The starting design is a 121-residue nanobody that sits against a mostly helical surface of its target, a bacterial DUF3791 domain-containing protein.

Target sequence: MNIDTVDFITYCIGNLSRKLNLCPKEVYHRLKSSGILSGYIIPSYDVLHTFGKDYLVEDLIDYMKEKGVIG

Starting nanobody: QVQLVESGGGMVQPGGSLRLSCAASGFTGRALYMSWVRRAPGKGPEWVSVILGRSGGTSYADSVEGRFTISRDNAKNTLYLQMNSLKPEDTALYYCARFSEDEGGGTSIYWGQGTQVTVSS

A model of the two together, with the target as the first chain:
């Protein structure tokens, strides 16, 4: 996994942590256990990094809700 | 069995408009994203536009921004690309692509067969 993808993961976790009021470790755990990290964020870097923060964060939150890892 | 079928391609003069459609069938759940990808003669594939499945956020290649609009109709399970102010360099085979959860618990990208767009005087 290259450094640009690692930076993007950190960016996603940081923005989700602020929006959800969860610590970064807990956000990481929920993204990993739901399969969103490995199945969506990592393989889709080339597409997802082109979006503005608000669209991206809203999309990830809705997916996490669908997976049942947040309320 | 999942399927993506593009339509709406054709020949048009520079400055003209076309609307492409992509009908999806057999998929379960919402797409993670859908996109239009084009392949011009002698070139590799180029991402044209993407729409996120949940938030509905859109993104465009610089070369088409302001001229093309991606949209979807979830009730009809159909993706659209409205192409305005068409130029000869927009000539390409246009594919619909969908990134979705697959039956194996992972995620996959699915492609249609493409629809030809030709812009010439």
């Amino acid at each position: 996994m290259n450094i640009d993808t690692v930076d993007f993961i950190t960016y996603c976790i940081g923005n989700l942590s602020r929006k959800l009021n969860l610590c970064p470790k807990e956000v990481y755990h929920r993204l990993k256990s739901s399969g969103i990290l490995s199945g969506y964020i990592i393989p889709s870097y080339d597409v997802l990094h082109t979006f503005g923060k608000d669209y991206l964060v809203e999309d990830l939150i809705d997916y996490m809700k669908e997976k049942g890892v947040i309320g | 069995q999942v399927q993506l079928v593009e339509s709406g391609g054709g020949m048009v003069q520079p400055g003209g408009s076309l609307r492409l459609s992509c009908a999806a069938s057999g998929f379960t759940g919402r797409a993670l994203y859908m996109s239009w990808v084009r392949r011009a003669p002698g070139k590799g594939p180029e991402w044209v536009s993407v729409i996120l499945g949940r938030s509905g956020g859109t993104s465009y290649a610089d070369s088409v921004e302001g001229r093309f609009t991606i949209s979807r109709d979830n009730a009809k399970n159909t993706l659209y690309l409205q192409m305005n102010s068409l130029k000869p360099e927009d000539t390409a085979l246009y594919y619909c692509a969908r990134f979705s959860e697959d039956e194996g618990g992972g995620t996959s990208i699915y492609w249609g067969q493409g629809t030809q767009v030709t812009v010439s005087s």

Numbering runs sequentially along each chain. In CDR1, Leu32 rests on target Tyr40 and Tyr63, and Tyr33 joins framework Trp47 against target Val47. CDR2 covers target Phe51 and an acidic stretch formed by Glu58, Asp59, Asp62 and Glu66. CDR3 reaches target Gly39, Tyr40, Pro43, Tyr63 and Lys67.

All structures are models, and the binding effects estimated from them have not been tested by experiment. Each round makes swaps in the reference, the best nanobody so far.

Q: Binder Ser55 hydrogen-bonds with target Tyr55 and Asp59, Gly57 grazes target Phe51 and Tyr55, and Phe99 rests on target Tyr40 and Pro43. What do S55R, G57F and F99I do together?

A: Predicted binding is weaker, so the start remains the reference. Arg55 forms salt bridges with target Glu58 and Asp62, and Phe57 lies against target Phe51, Tyr55 and Glu58. Ile99 makes no lasting contact, a loss that may outweigh those gains.

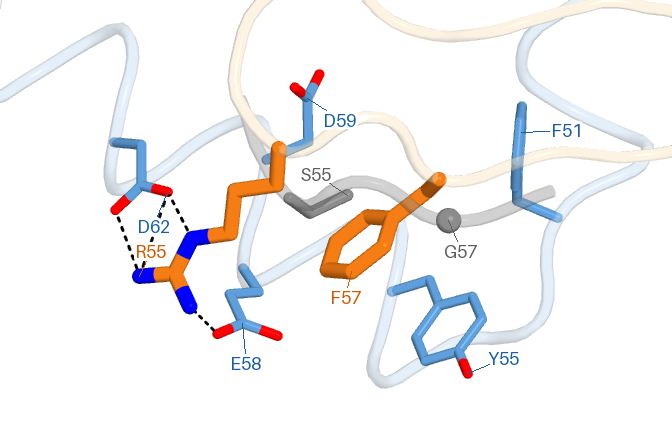
S55R and G57F, with old side chains gray and new ones orange, face target Phe51, Tyr55, Glu58 and Asp62 in blue. Dashes in these pictures mark polar contacts in a single prediction; a bond that most other predictions lack is treated as absent in the text.

Q: What if S55R and G57F come instead with G106E, at a CDR3 glycine that has no stable target contact?

A: This is a better predicted binder and becomes the reference. Arg55 and Phe57 make the same contacts as in the previous round, and in both rounds binder Tyr33 gains contact with target Tyr40 and a hydrogen bond to Ser44. The different outcome could reflect keeping Phe99, adding Glu106, or both.

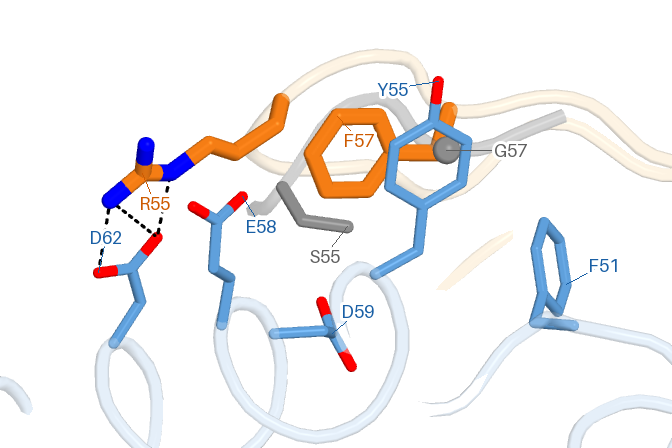
S55R and G57F are shown beside target Phe51, Tyr55, Glu58 and Asp62.

Q: Binder Arg54 touches target Asp62 and Tyr63 and pairs with Glu66. Arg55 pairs with target Glu58 and Asp62, while Phe99 meets target Tyr40 and Pro43. How do R54Y, R55N and F99I fare?

A: They are predicted to be severely damaging and are dropped. The nanobody can no longer be placed reliably. Removing positive charge from an acidic surface is a plausible cause, though no single swap can be blamed.

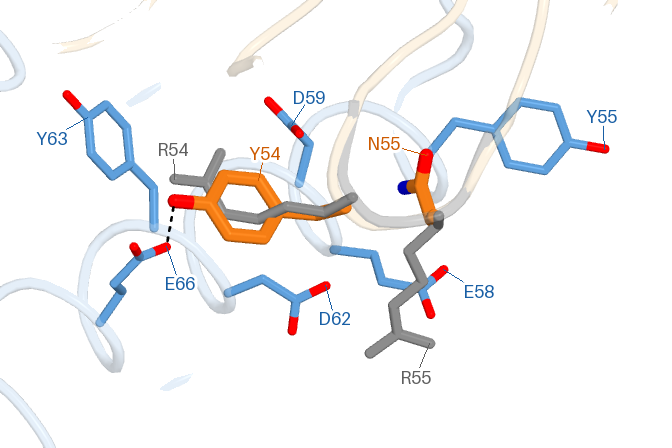
R54Y and R55N appear with target Glu58, Asp62, Tyr63 and Glu66.

Q: What does R55S alone do, replacing the arginine that bridges target Glu58 and Asp62?

A: Predicted binding is much weaker, so Arg55 stays. Serine only brushes target Asp59, which suggests that arginine's reach and charge both matter here.

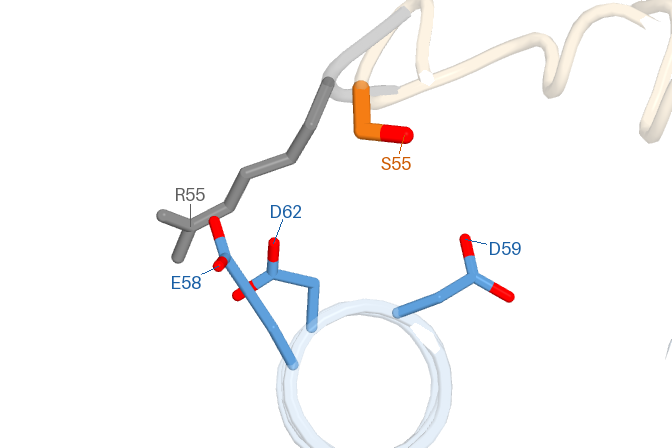
R55S is shown near target Glu58, Asp59 and Asp62.

Q: Binder Thr58 grazes target Phe51, and Ser59 hydrogen-bonds to target Thr50. Glu101 hydrogen-bonds to target Tyr63 and pairs with Lys67. What follows from T58R, S59L and E101W?

A: The result is a far poorer predicted binder and is set aside. Its position on the target is uncertain. Bulky hydrophobic groups at binder positions 59 and 101 probably cannot replace the polar bonds, but this round does not separate the swaps.

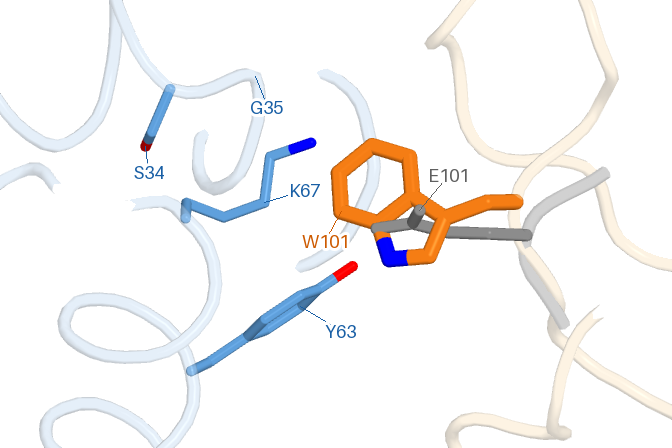
E101W appears with target Ser34, Gly35, Tyr63 and Lys67.

Q: In this reference, binder Arg30 has no lasting contact, Arg55 pairs with target Glu58 and Asp62, and Phe57 covers target Phe51, Tyr55 and Glu58. What about R30T, R55S and F57G?

A: The set is predicted to impair binding greatly and is not kept. Ser55 hydrogen-bonds to the backbone of target Tyr55, but the salt bridges and ring packing disappear, as does binder Tyr33's bond to target Ser44. Losing Arg55 could explain much of this, given the effect of R55S alone.

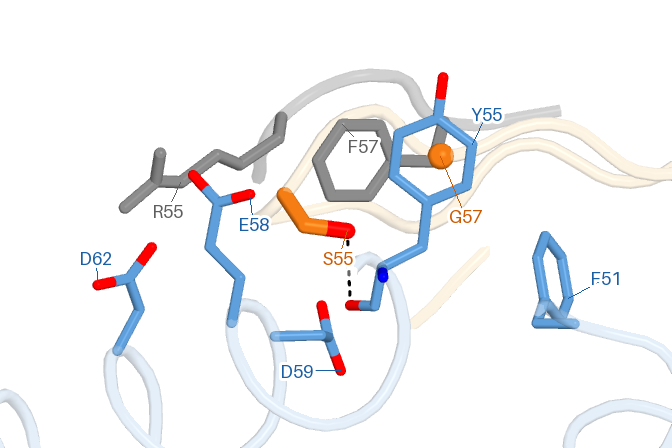
R55S and F57G lie beside target Phe51, Tyr55, Glu58 and Asp62.

Q: Binder Thr58 makes only glancing contact with target Phe51. How does T58I fare?

A: The swap is predicted to be advantageous and joins the reference. Ile58 still only skims target Phe51, while binder Trp47 shifts its packing from target Thr50 to Val47. The benefit may be indirect, with the more hydrophobic side chain settling its neighbors.

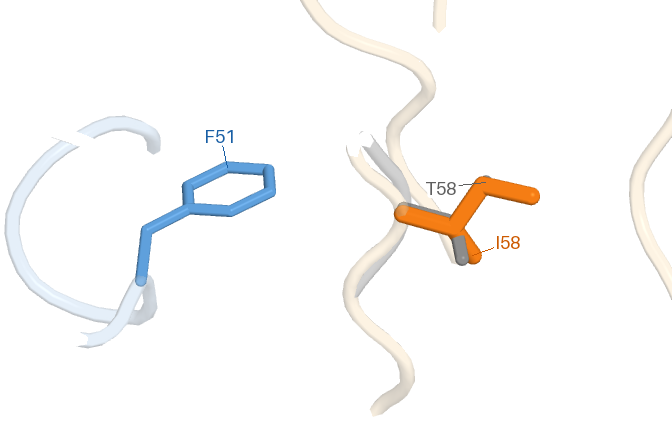
T58I is shown with target Phe51.

Q: Binder Tyr33 nestles against target Tyr40, Ser44 and Val47, hydrogen-bonding to the serine. What does Y33L do?

A: This variant is expected to be a much weaker binder, and tyrosine stays. Leu33 retains only the contact with target Val47. The site appears to suit a broad ring tipped with a hydroxyl, and leucine offers neither feature.

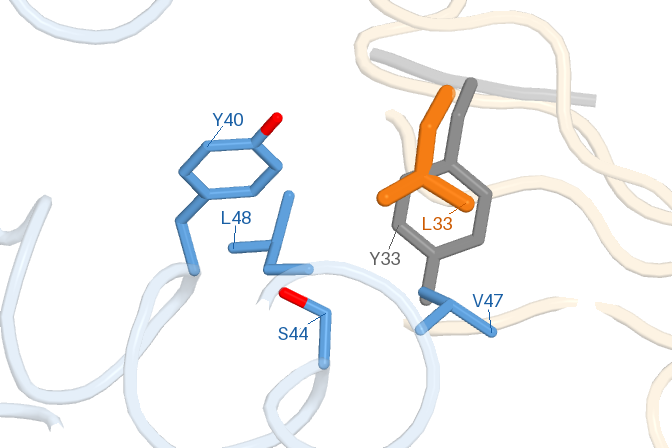
Y33L appears among target Tyr40, Ser44, Val47 and Leu48.

Q: Binder Thr107 sits against target Gly39 and hydrogen-bonds to its backbone. What happens with T107N?

A: Predicted binding is far weaker, so the reference holds. Asn107 keeps the backbone bond but loses the packing. It also bonds to target Tyr63, which loses its hydrogen bond with binder Glu101. The new bond may thus displace a more useful one.

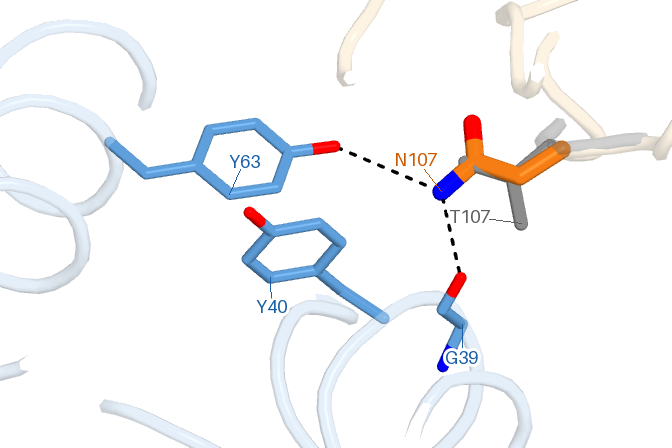
T107N is shown with target Gly39, Tyr40 and Tyr63.

Q: Binder Ile109, in CDR3, has no persistent contact with the target. What is the effect of I109L?

A: It is predicted to improve binding and is carried forward. Leu109 makes no persistent contact either. Binder Arg54 rests more consistently on target Tyr63, but the contacts do not clearly explain the gain.

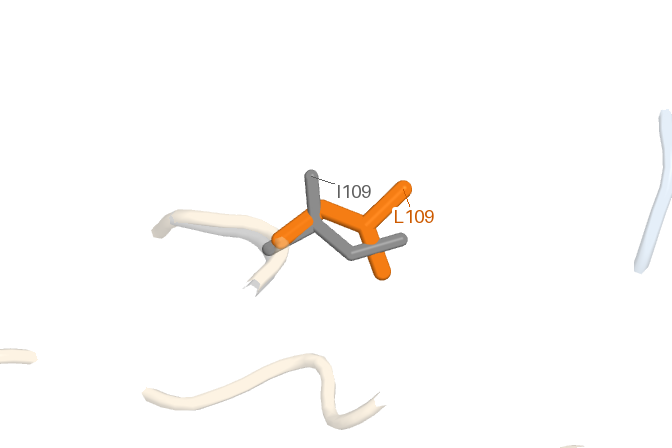
I109L is shown with no target residue near enough to draw.

Q: Binder Leu32 touches target Tyr40 and Tyr63, Tyr33 meets target Tyr40, Ser44 and Val47, and Phe57 covers target Phe51, Tyr55 and Glu58. How do L32K, Y33L and F57M fare?

A: They give a much poorer predicted binder, with no dependable placement, and are discarded. Y33L is already costly alone, and a charged lysine against aromatic rings may add to the harm.

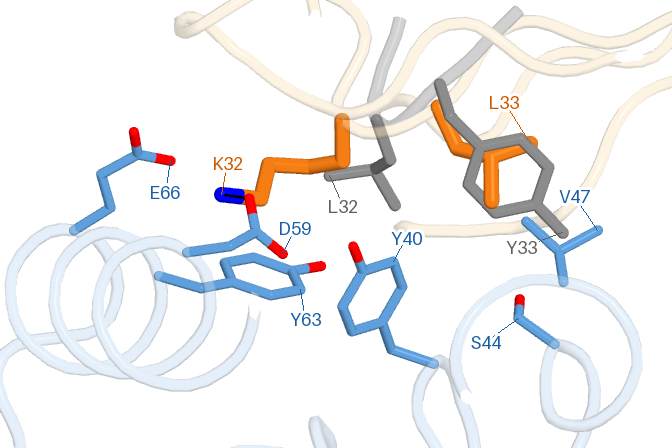
L32K and Y33L appear with target Tyr40, Ser44, Val47 and Tyr63.

Q: What if L32Y alone puts an aromatic ring where leucine meets target Tyr40 and Tyr63?

A: The swap is predicted to be highly damaging, and leucine stays. The model settles on no clear binding position, perhaps because tyrosine is too bulky for the space.

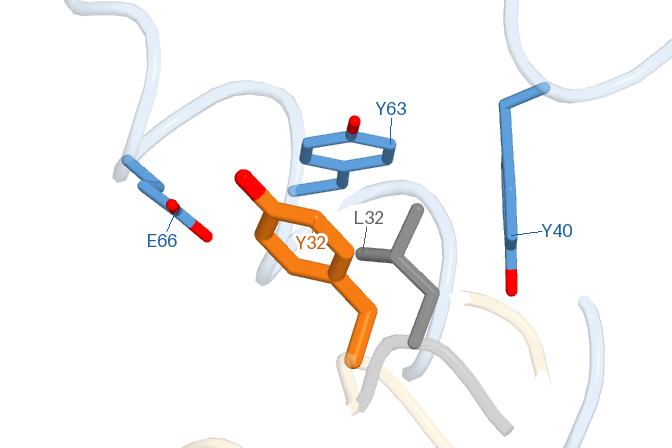
L32Y is shown beside target Tyr40, Tyr63 and Glu66.

Q: And L32V, which offers the same target tyrosines a smaller hydrophobic side chain?

A: Predicted binding is again far weaker, the placement is uncertain, and the swap is dropped. Valine may be too short to reach both rings. Together, the single swaps suggest that this site depends on leucine's particular size and shape.

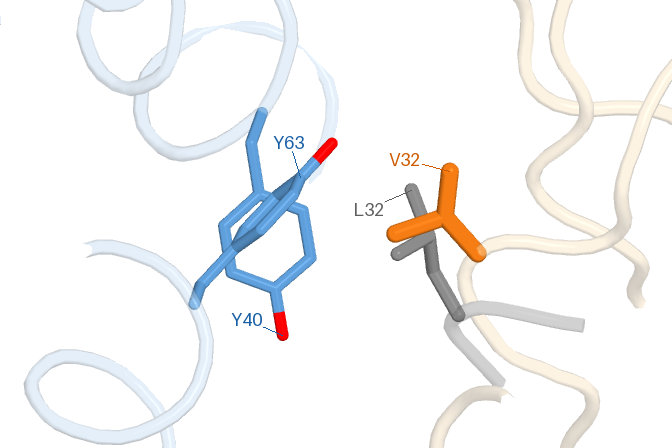
L32V is shown beside target Tyr40 and Tyr63.

Q: Binder Arg54 lies along target Asp62 and Tyr63 and forms a salt bridge with Glu66. What does R54A do?

A: It is predicted to be tolerated, with about the same binding, and the reference keeps arginine. Ala54 has no stable target contact, so arginine's interactions seem to bring little net benefit. An exposed salt bridge often barely repays the cost of shedding water.

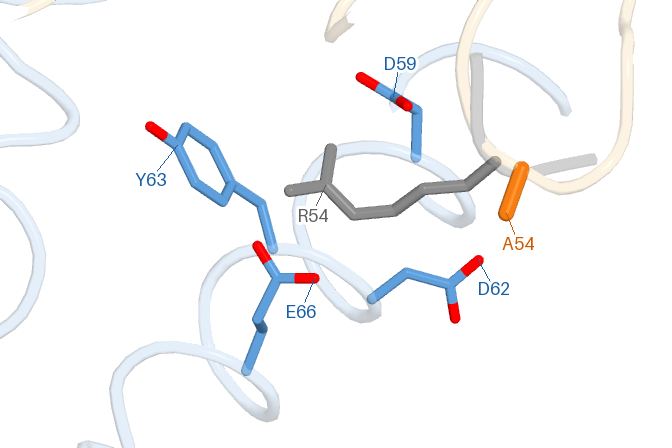
R54A appears with target Asp59, Asp62, Tyr63 and Glu66.

Q: Binder Arg55 pairs with target Glu58 and Asp62, Phe57 rests on target Phe51, Tyr55 and Glu58, and Ile58 skims target Phe51. What happens when R55S, F57G and I58T restore the starting residues?

A: The design is expected to be a far weaker binder and is not kept. Ser55 recovers its original hydrogen bonds, but Arg55's salt bridges and Phe57's packing are gone. Binder Tyr33 also lets go of target Tyr40 and Ser44, suggesting that this part of CDR2 helps seat CDR1.

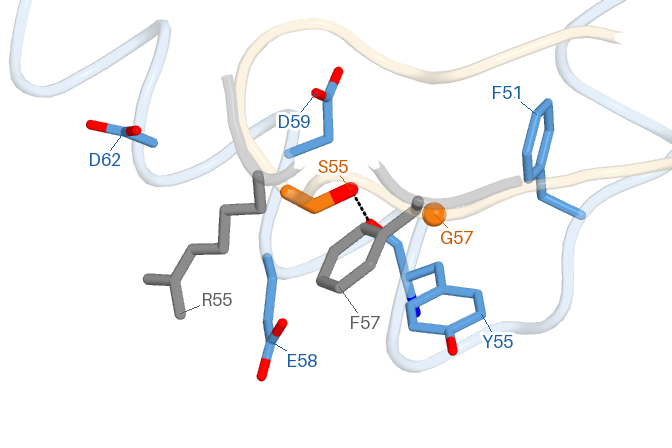
R55S and F57G appear with target Phe51, Tyr55, Glu58, Asp59 and Asp62.

Q: Binder Phe57 contacts target Phe51, Tyr55 and Glu58, whereas Ser100 and Glu103 in CDR3 have no regular target partners. How do F57R, S100D and E103P fare?

A: Predicted binding is stronger, and all three enter the reference. Arg57 gives up target Phe51, stays against Tyr55 and forms a salt bridge with Glu58. Binder Asp100 and Pro103 make no lasting contact. Better charge matching may help, as may a loop stiffened by proline, but the contributions cannot be separated.

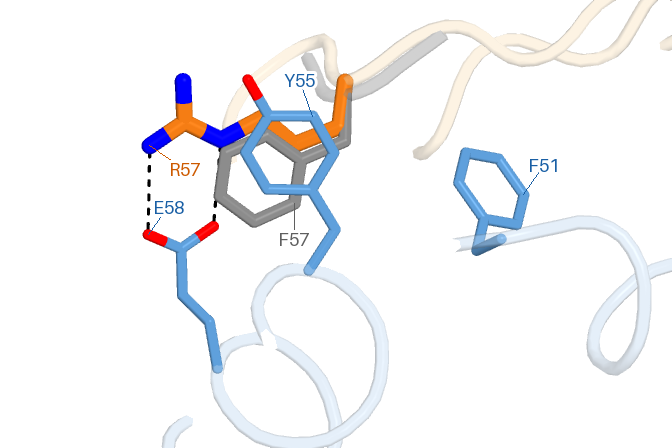
F57R is shown with target Phe51, Tyr55 and Glu58.

Q: Binder Ser59 tucks against target Thr50 and Phe51, hydrogen-bonding to the threonine's backbone and side chain. What does S59L do alone?

A: It is predicted to impair binding severely, so serine stays. No reliable bound arrangement emerges. Leucine's side chain cannot make those hydrogen bonds and probably crowds a close fit.

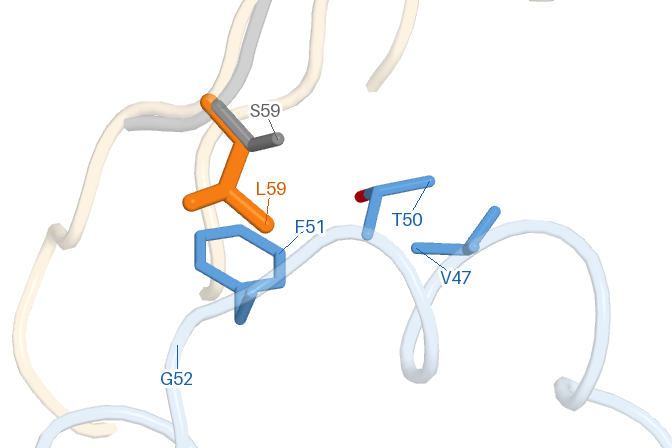
S59L, laid onto the earlier design's pose, is shown with target Val47, Thr50, Phe51 and Gly52.

Q: Binder Arg54 now pairs with target Asp59 and Glu66 and lies against Asp62 and Tyr63. What is the effect of R54H?

A: The variant is a much poorer predicted binder and is dropped. His54 keeps the packing on target Asp62 and Tyr63 and replaces the salt bridges with hydrogen bonds. Since alanine is tolerated in an earlier reference, lost charge alone is an unconvincing explanation. The rigid ring may fit awkwardly, but the contacts leave the cause open.

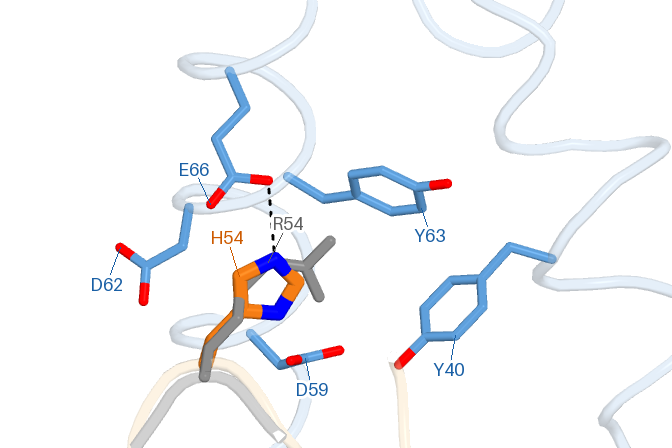
R54H appears with target Asp59, Asp62, Tyr63 and Glu66.

The best design overall carries S55R, G57R, T58I, S100D, E103P, G106E and I109L relative to the start. It is expected to be a far stronger binder, and its interface is modeled with confidence.

Final nanobody: QVQLVESGGGMVQPGGSLRLSCAASGFTGRALYMSWVRRAPGKGPEWVSVILGRRGRISYADSVEGRFTISRDNAKNTLYLQMNSLKPEDTALYYCARFDEDPGGETSLYWGQGTQVTVSS

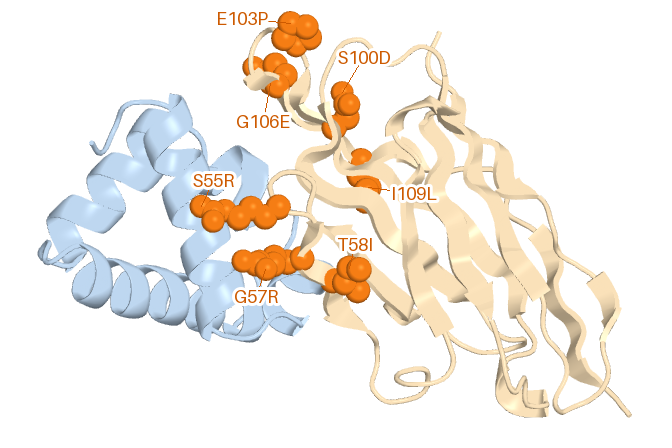
The whole final complex shows the target in pale blue and the binder in pale orange, with side chains that differ from the start as orange spheres.

The predictions favor a binder that meets target Glu58 and Asp62 with long, positively charged side chains. The clearest case is binder Arg55, while Arg57 is supported only as part of a combination. Against the aromatic surface, they favor leucine at binder position 32, touching target Tyr40 and Tyr63, and tyrosine at 33, bonded to target Ser44. Small hydroxyl side chains suit the close approaches, with Ser59 at target Thr50 and Thr107 at target Gly39. Binder Phe99 and Glu101 seem worth keeping, though neither is changed alone, and Ile58 and Leu109 help with little or no direct contact.

The predictions argue against resizing binder Leu32, trading Tyr33 or Ser59 for leucine, shortening Arg55 to serine, or putting asparagine at 107. At binder position 54 they accept arginine or alanine but disfavor histidine.